Biochemist: The target is a bacterial ArsR/SmtB family metalloregulator transcription factor: MYIYADIIWIFIIMDKETKILKVLSESNRLRLAILLAREGEVCVCQLAAAVDEPEYKVSRHLGIMRAAGLVTARREGTWMYYTLAEPSCPLQSHLIVFLKTGFNSHPTVKADRKLLKQVKCRT

The starting design is a 68-residue minibinder: FDLDQFDMPYIRFAYAYAISRLAIERDPGGAEAREALRVFERFLESVRGDPYLYADAKALFDETRRLN

Here is the predicted structure of the unmutated complex.
Amino acid sequence: MYIYADIIWIFIIMDKETKILKVLSESNRLRLAILLAREGEVCVCQLAAAVDEPEYKVSRHLGIMRAAGLVTARREGTWMYYTLAEPSCPLQSHLIVFLKTGFNSHPTVKADRKLLKQVKCRT
Amino acid sequence: FDLDQFDMPYIRFAYAYAISRLAIERDPGGAEAREALRVFERFLESVRGDPYLYADAKALFDETRRLN
């Protein structure tokens, strides 16, 4: 009950900051955001391999993140590349720092980053 | 609105951190900064049973408190 009251409070204060937090409240989107914060610009195929999900699901998540202003995309040939967007507000700036530094002990994050570095998109 | 267990604690952590940093930037040592750090400390204690989350949250809490 208390947790749901906090969520309802966030929805009542419908602004960009609340939208960004809601988008990050799904585990795959959070994992993708952490990878982009720590690694910079990453190809969608590397992201999909790192989180061990099909490319189409990862592309859908990245689309949701882009619509919320959290990521930007760039096409190069047949490949889509993603990076975290420039922050549009002070909360987003601190969330980017949090994504870079708040998961140093997390075993899933360590594993995702290791797999990311092992995969190359074919060119 | 369905949040799994993994996402909910880390979103609370993200929020506690970001609000504490904003409050400290606005007025270091001020009442709002102290209240934000009390909220962050309560979050930290609520996750004591999760050793990975607790370790990461404690590191950021201690760093953030030192800025105030």

Where do they meet?

Structural biologist: The structures and binding effects are all predictions and may be mistaken. Binder helix 1 lies across a hydrophobic patch including target L21, L24, L91, L95 and F98, and also meets target H94. From helix 3, binder D56 hydrogen-bonds to the target loop at N104 and S105. Each design is compared with the incumbent, the best so far.

Biochemist: Quick sanity check on F1L+E25Y+A55G: gain, loss, or wash?

Structural biologist: Binder F1 has no stable partner, E25 hydrogen-bonds to target H94, and A55 grazes target S105. A large predicted loss. The binder cannot be placed reliably, so no contacts tell us which substitution is responsible.

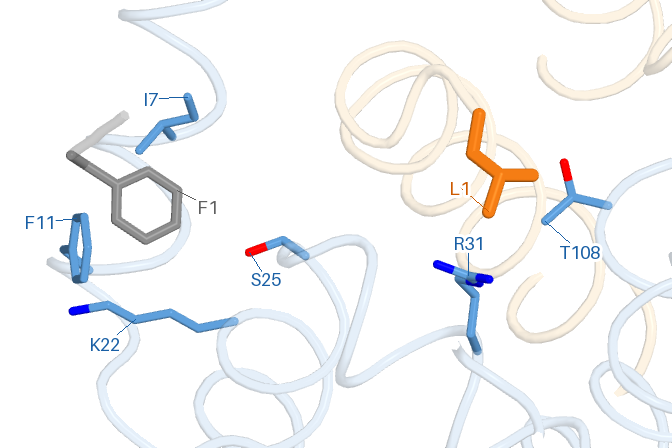
F1L overlaid on the earlier pose, with the old side chain gray, the new one orange and target residues, including F11, K22 and S25, blue. Throughout, dashed lines are the polar contacts of just the one model drawn; the discussion ignores those that don't recur across predictions.

Biochemist: Does F1A+R21K+E25I reduce the binder's predicted affinity?

Structural biologist: F1 sits in the opening loop, while R21 and E25 on helix 1 both meet target H94. Yes, it is predicted to reduce it sharply. No dependable binding arrangement emerges. Disturbing two partners of H94 together is a plausible cause.

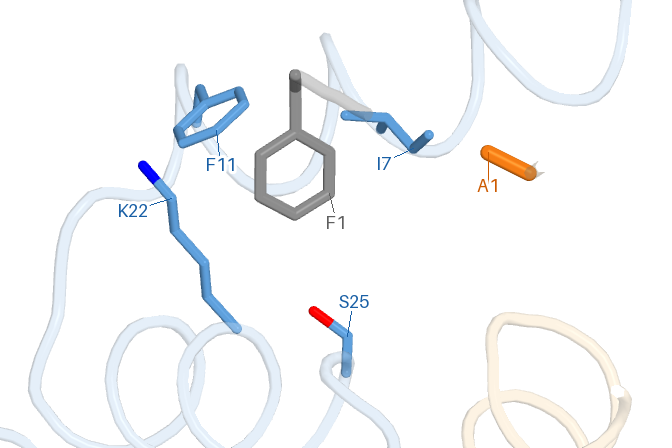
F1A overlaid on the earlier pose, with target I7, F11, K22 and S25.

Biochemist: Is E25D harmful or helpful to the complex?

Structural biologist: This shortens the acid that hydrogen-bonds to target H94. Helpful, in the prediction, and it becomes the incumbent. D25 keeps the bond and the binder shifts: its Y10 gains a hydrogen bond to target H106 and its Y17 reaches H94, while its D7 and A18 lose some contacts. The shorter, less flexible acid may favor a better seating.

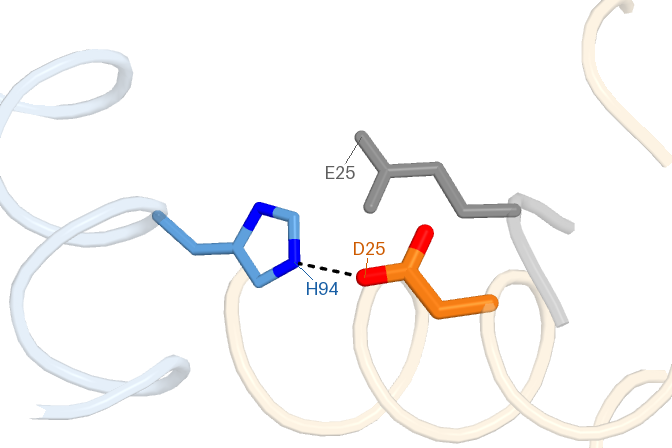
E25D beside target H94.

Biochemist: Is the target predicted to be bound less tightly after R42K+L60I?

Structural biologist: In the incumbent, R42 on helix 2 touches target M1, and L60 on helix 3 rests against target F98. Yes, much less tightly, as modelled. K42 only brushes target Y2, I60 meets target T101 instead of F98, and binder Y10 loses its hydrogen bond. Isoleucine branches nearer the backbone and may reach F98 poorly, but either substitution could be responsible.

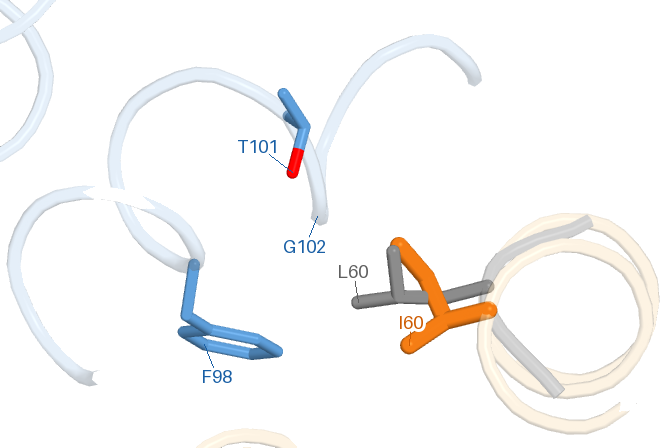
L60I with target F98, T101 and G102.

Biochemist: A quick check on Y10F: gain, loss, or wash?

Structural biologist: Y10, on helix 1, lies against target F103 and H106 and hydrogen-bonds to the latter. A predicted loss. The binder shifts, and F10 settles among target L24, L30, F98 and F103. The hydroxyl probably helps orient this design toward H106, and extra hydrophobic packing does not seem to compensate.

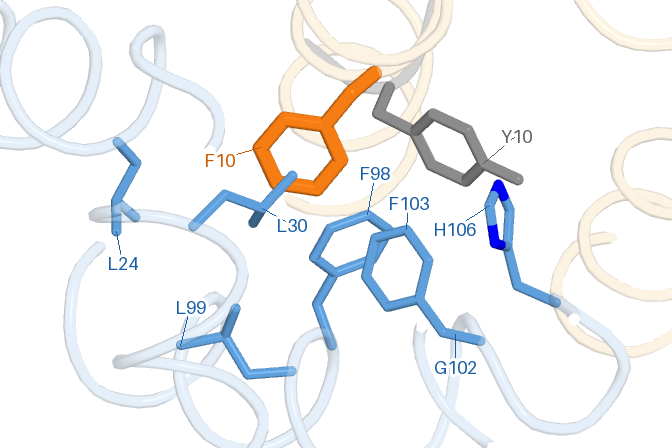
Y10F with target L24, L30, F98, F103 and H106.

Biochemist: Does F6N+D56Y reduce the computed affinity for the target?

Structural biologist: Binder F6, in the opening loop, now lacks a regular partner, but D56 hydrogen-bonds to the target backbone at N104, S105 and H106, and to the S105 side chain. Yes, predicted affinity falls steeply, and the binder's placement becomes uncertain. A bulky tyrosine probably cannot replace a compact carboxylate accepting several hydrogen bonds, though F6N may contribute.

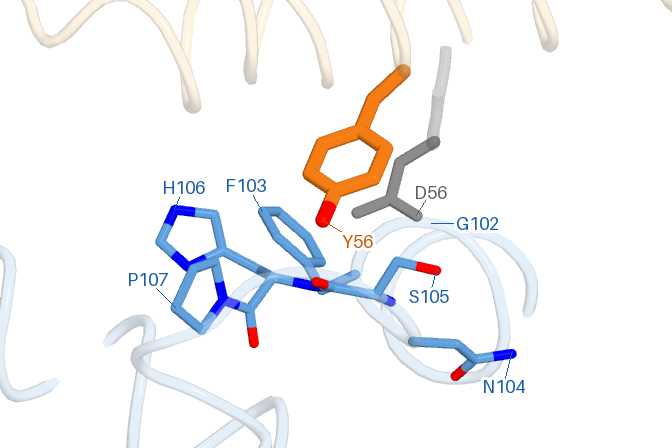
D56Y with target residues G102 through P107.

Biochemist: Is I11T+A18Y+I19V harmful or helpful?

Structural biologist: All are on helix 1: I11 touches target S25, A18 skims target L91, H94 and L95, and I19 meets target F11. Harmful, by prediction. In a shifted complex, T11 disengages, Y18 meets target L21 and L91, and V19 meets target I10. Binder Y10 also loses its hydrogen bond. Polar threonine or bulky tyrosine may fit this patch poorly.

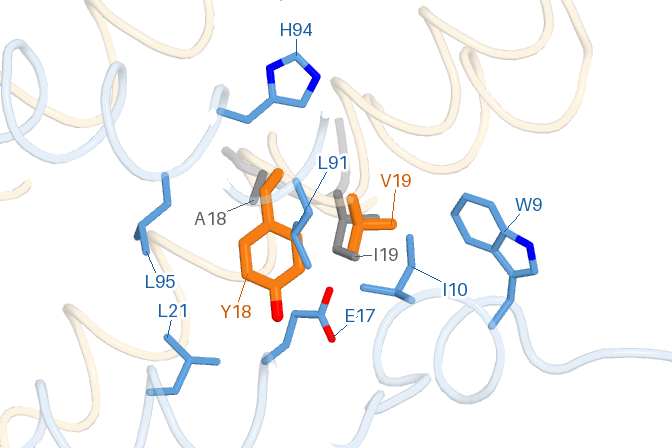
A18Y+I19V with target I10, L21, L91, H94 and L95.

Biochemist: Is the target expected to be held less tightly after Y10F+Y17P?

Structural biologist: Binder Y10 contacts target F103 and H106, and Y17 covers target H94, V97 and F98. Yes, far less tightly in the prediction, with no reliable placement. Proline lacks a backbone amide hydrogen and probably disrupts helix 1, on top of a substitution already unfavorable alone.

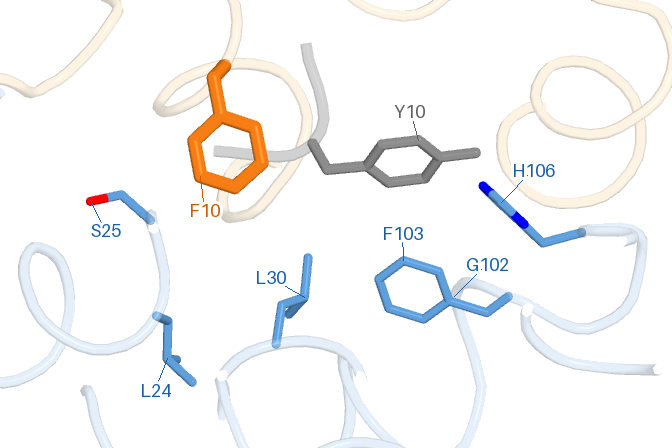
Y10F overlaid on the earlier pose, with target L24, L30, F103 and H106.

Biochemist: And A18F: gain, loss, or wash?

Structural biologist: Binder A18 only just reaches target L91, H94 and L95. A predicted wash, so the incumbent stays. F18 presses against all three plus target F98, but the binder moves, losing its Y10 hydrogen bond, its I11 contact with target S25 and its Y15 contact with target L21. Local gains seem to cancel against losses elsewhere.

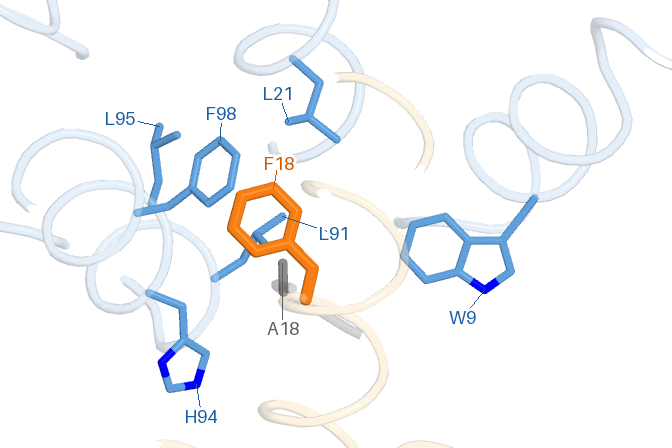
A18F with target L91, H94, L95 and F98.

Biochemist: Does Y17F+A18L reduce the binder's modelled affinity?

Structural biologist: Binder Y17 lies over target H94, V97 and F98, next to the lightly engaged A18. No, it raises the predicted affinity, and both join E25D in the incumbent. F17 keeps those partners, and L18 nestles against target L91, H94 and L95. The same three contacts disappear as with A18F, so even the Y10 hydrogen bond is expendable here. Leucine may fill the space more comfortably, or position 17 may prefer a less polar ring; the two effects are not separated.

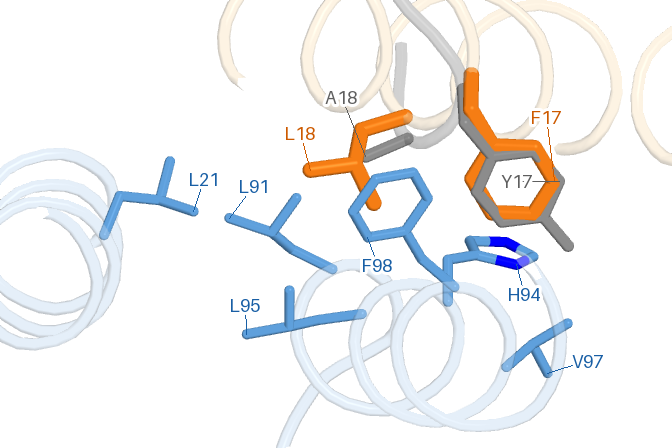
Y17F+A18L with target L91, H94, L95, V97 and F98.

Biochemist: Is D2N+M8N+A59R harmful or helpful to the complex?

Structural biologist: In the opening loop, D2 grazes target S27 and M8 has no lasting contact; nor does A59 on helix 3. Helpful, as computed, and all three are carried forward. N2 stays free, N8 hydrogen-bonds to the backbone of target S25, and R59 bonds to that of target T101 while touching N104. As the binder resettles, its Y10 regains the H106 bond and meets target L30, its I11 reaches target L24, and its F17 leaves target V97. Polar contacts flanking the hydrophobic patch may explain the gain.

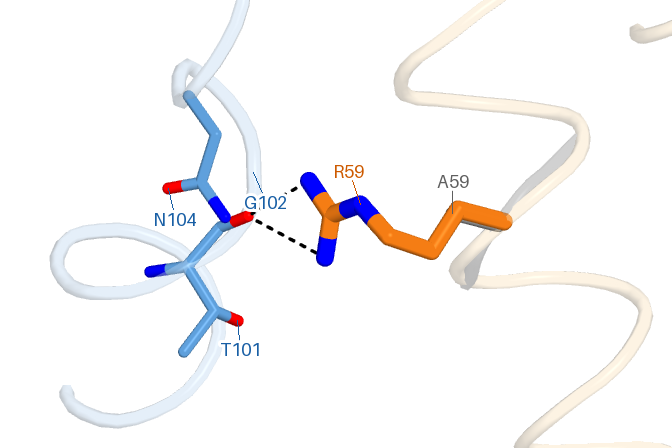
A59R with target T101, G102 and N104, the old binder overlaid on the new pose.

Biochemist: Is the target expected to be bound less tightly after E35K?

Structural biologist: E35, on helix 2, has no consistent target partner. No, about equally tightly in the prediction, so it is not kept. The binder shifts, but K35 finds no partner either, which probably explains why reversing the charge matters little.

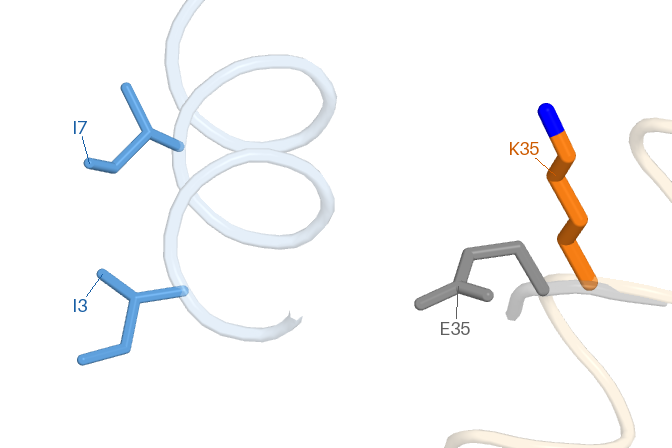
E35K with target I3 and I7.

Biochemist: Sanity check on F17H+D56E+R59K: gain, loss, or wash?

Structural biologist: Binder F17 rests on target H94 and F98, D56 bonds to target N104 and S105, and R59 to target T101. A large predicted loss. H17 merely brushes F98, E56 keeps a bond to S105 but loses the backbone bonds, and K59 disengages. The longer acid may fit the loop poorly, and polar histidine may weaken the packing, though neither is isolated.

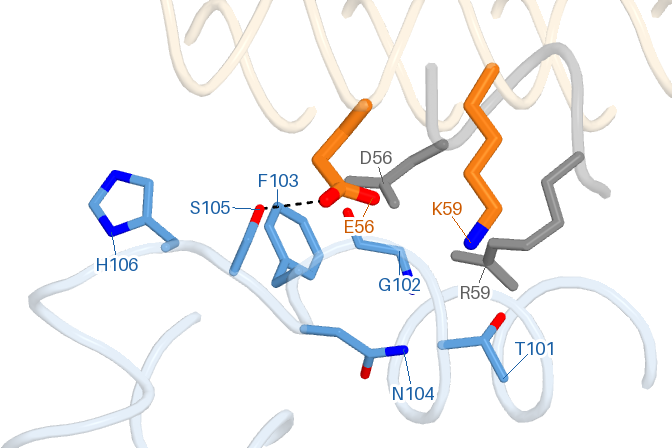
D56E+R59K with target residues T101 through H106.

Biochemist: Does F6M+F13L+L18F lower the predicted affinity?

Structural biologist: Binder F6 skims target L21, F13 on helix 1 covers target F98 and G102, and L18 meets target H94 and L95. Yes, computed affinity drops greatly. M6 is unengaged, L13 keeps only F98, and F18 adds target L91 and F98. The binder shifts, gaining contacts through its F1 but losing its N8 and Y10 hydrogen bonds. Moving bulk along helix 1 may unseat it.

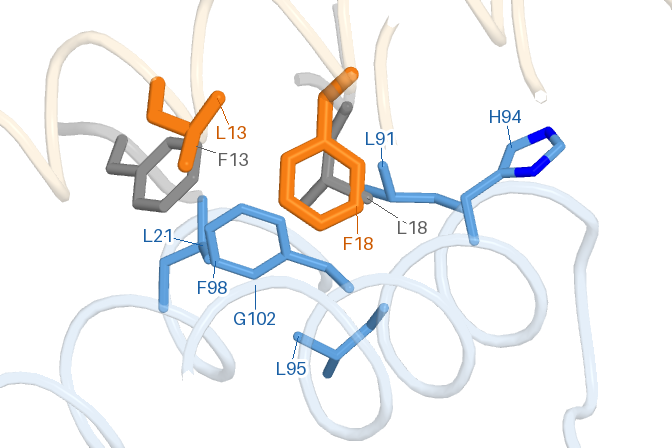
F13L+L18F with target L91, H94, L95, F98 and G102.

Biochemist: Is R59T harmful or helpful?

Structural biologist: Binder R59 bonds to the backbone of target T101 and leans on N104. Neither; it is predicted to be roughly neutral, and R59 stays. T59 makes no persistent contact, so the arginine's bond appears dispensable. The earlier gain may therefore owe more to D2N or M8N.

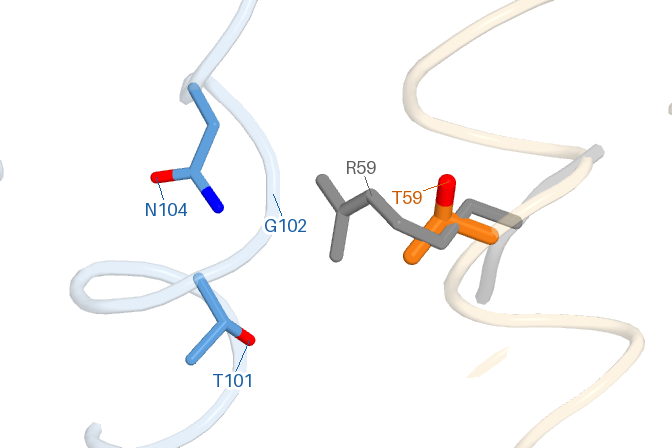
R59T with target T101, G102 and N104.

Biochemist: Is the target predicted to be bound less tightly after A14S?

Structural biologist: A14, on helix 1, sits against target F98. Yes, less tightly, as modelled. S14 still touches F98, but the binder shifts, its N8 and Y10 hydrogen bonds disappear, and Y10 leaves target L30. A hydroxyl is probably costly to bury against that ring.

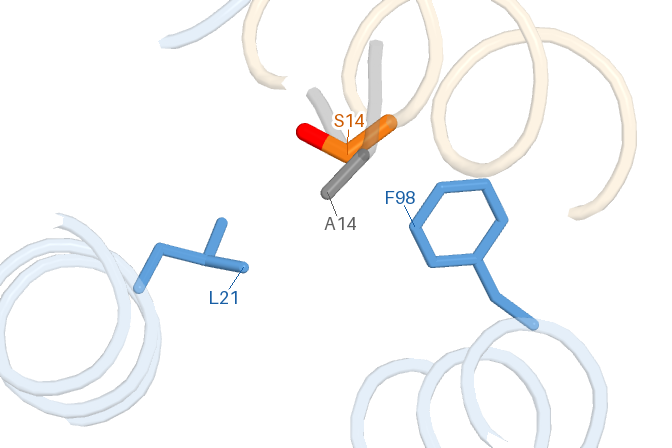
A14S with target L21 and F98.

Biochemist: Quick check on I11L+E35K: gain, loss, or wash?

Structural biologist: Binder I11 touches target L21, L24 and S25, while E35 remains unengaged. A predicted wash, leaving the incumbent in place. L11 retains L21 and S25, and K35 has no partner. A similarly sized hydrophobic side chain apparently suffices at position 11.

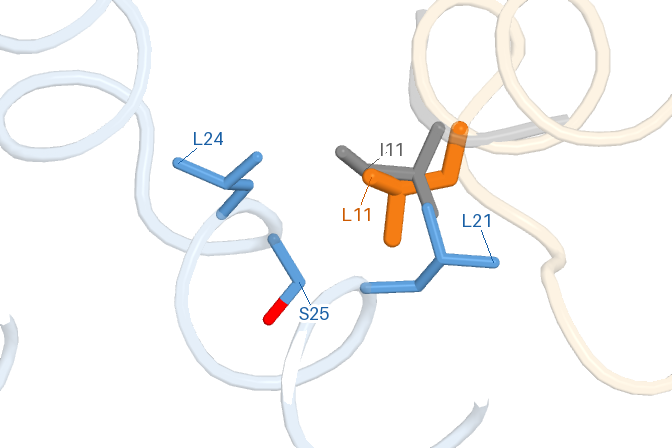
I11L with target L21, L24 and S25.

Biochemist: Which design comes out best overall?

Structural biologist: The one carrying D2N+M8N+Y17F+A18L+E25D+A59R. It is predicted to be far better than the start, with a confidently modelled interface: FNLDQFDNPYIRFAYAFLISRLAIDRDPGGAEAREALRVFERFLESVRGDPYLYADAKRLFDETRRLN

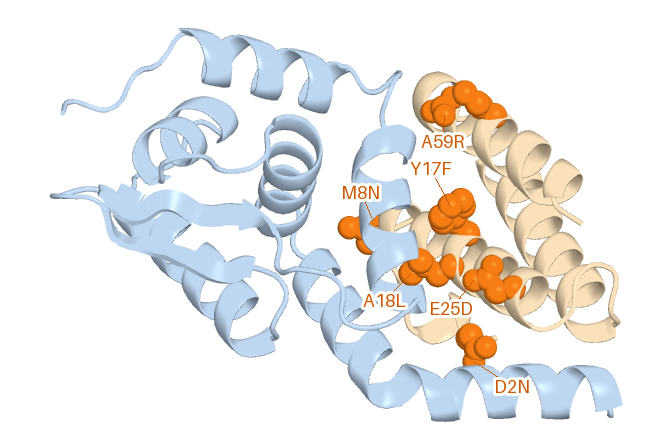
The whole final complex, with the target pale blue, the binder pale orange and side chains that differ from the start as orange spheres.

Biochemist: So what does this target want from a binder?

Structural biologist: The predictions favor a hydrophobic face on helix 1: isoleucine or leucine at 11 near target L21, aromatic F13 and F17 with small A14 around target F98, and L18 and L22 toward target L91, H94 and L95. Around that face, they favor well-placed polar groups: binder D25 for target H94, Y10 for target H106, D56 for the target's N104 and S105, and possibly N8 for the backbone of target S25. Binder positions 35 and 59 appear tolerant.

They disfavor adding a hydroxyl at 14 or removing it at 10, and a phenyl ring at 18 brings no net benefit. From combined substitutions only, they also caution against proline or histidine at 17, losing the acid at 25, enlarging 56, shrinking 13 and isoleucine at 60. Judge each new contact by what happens to the rest of the interface.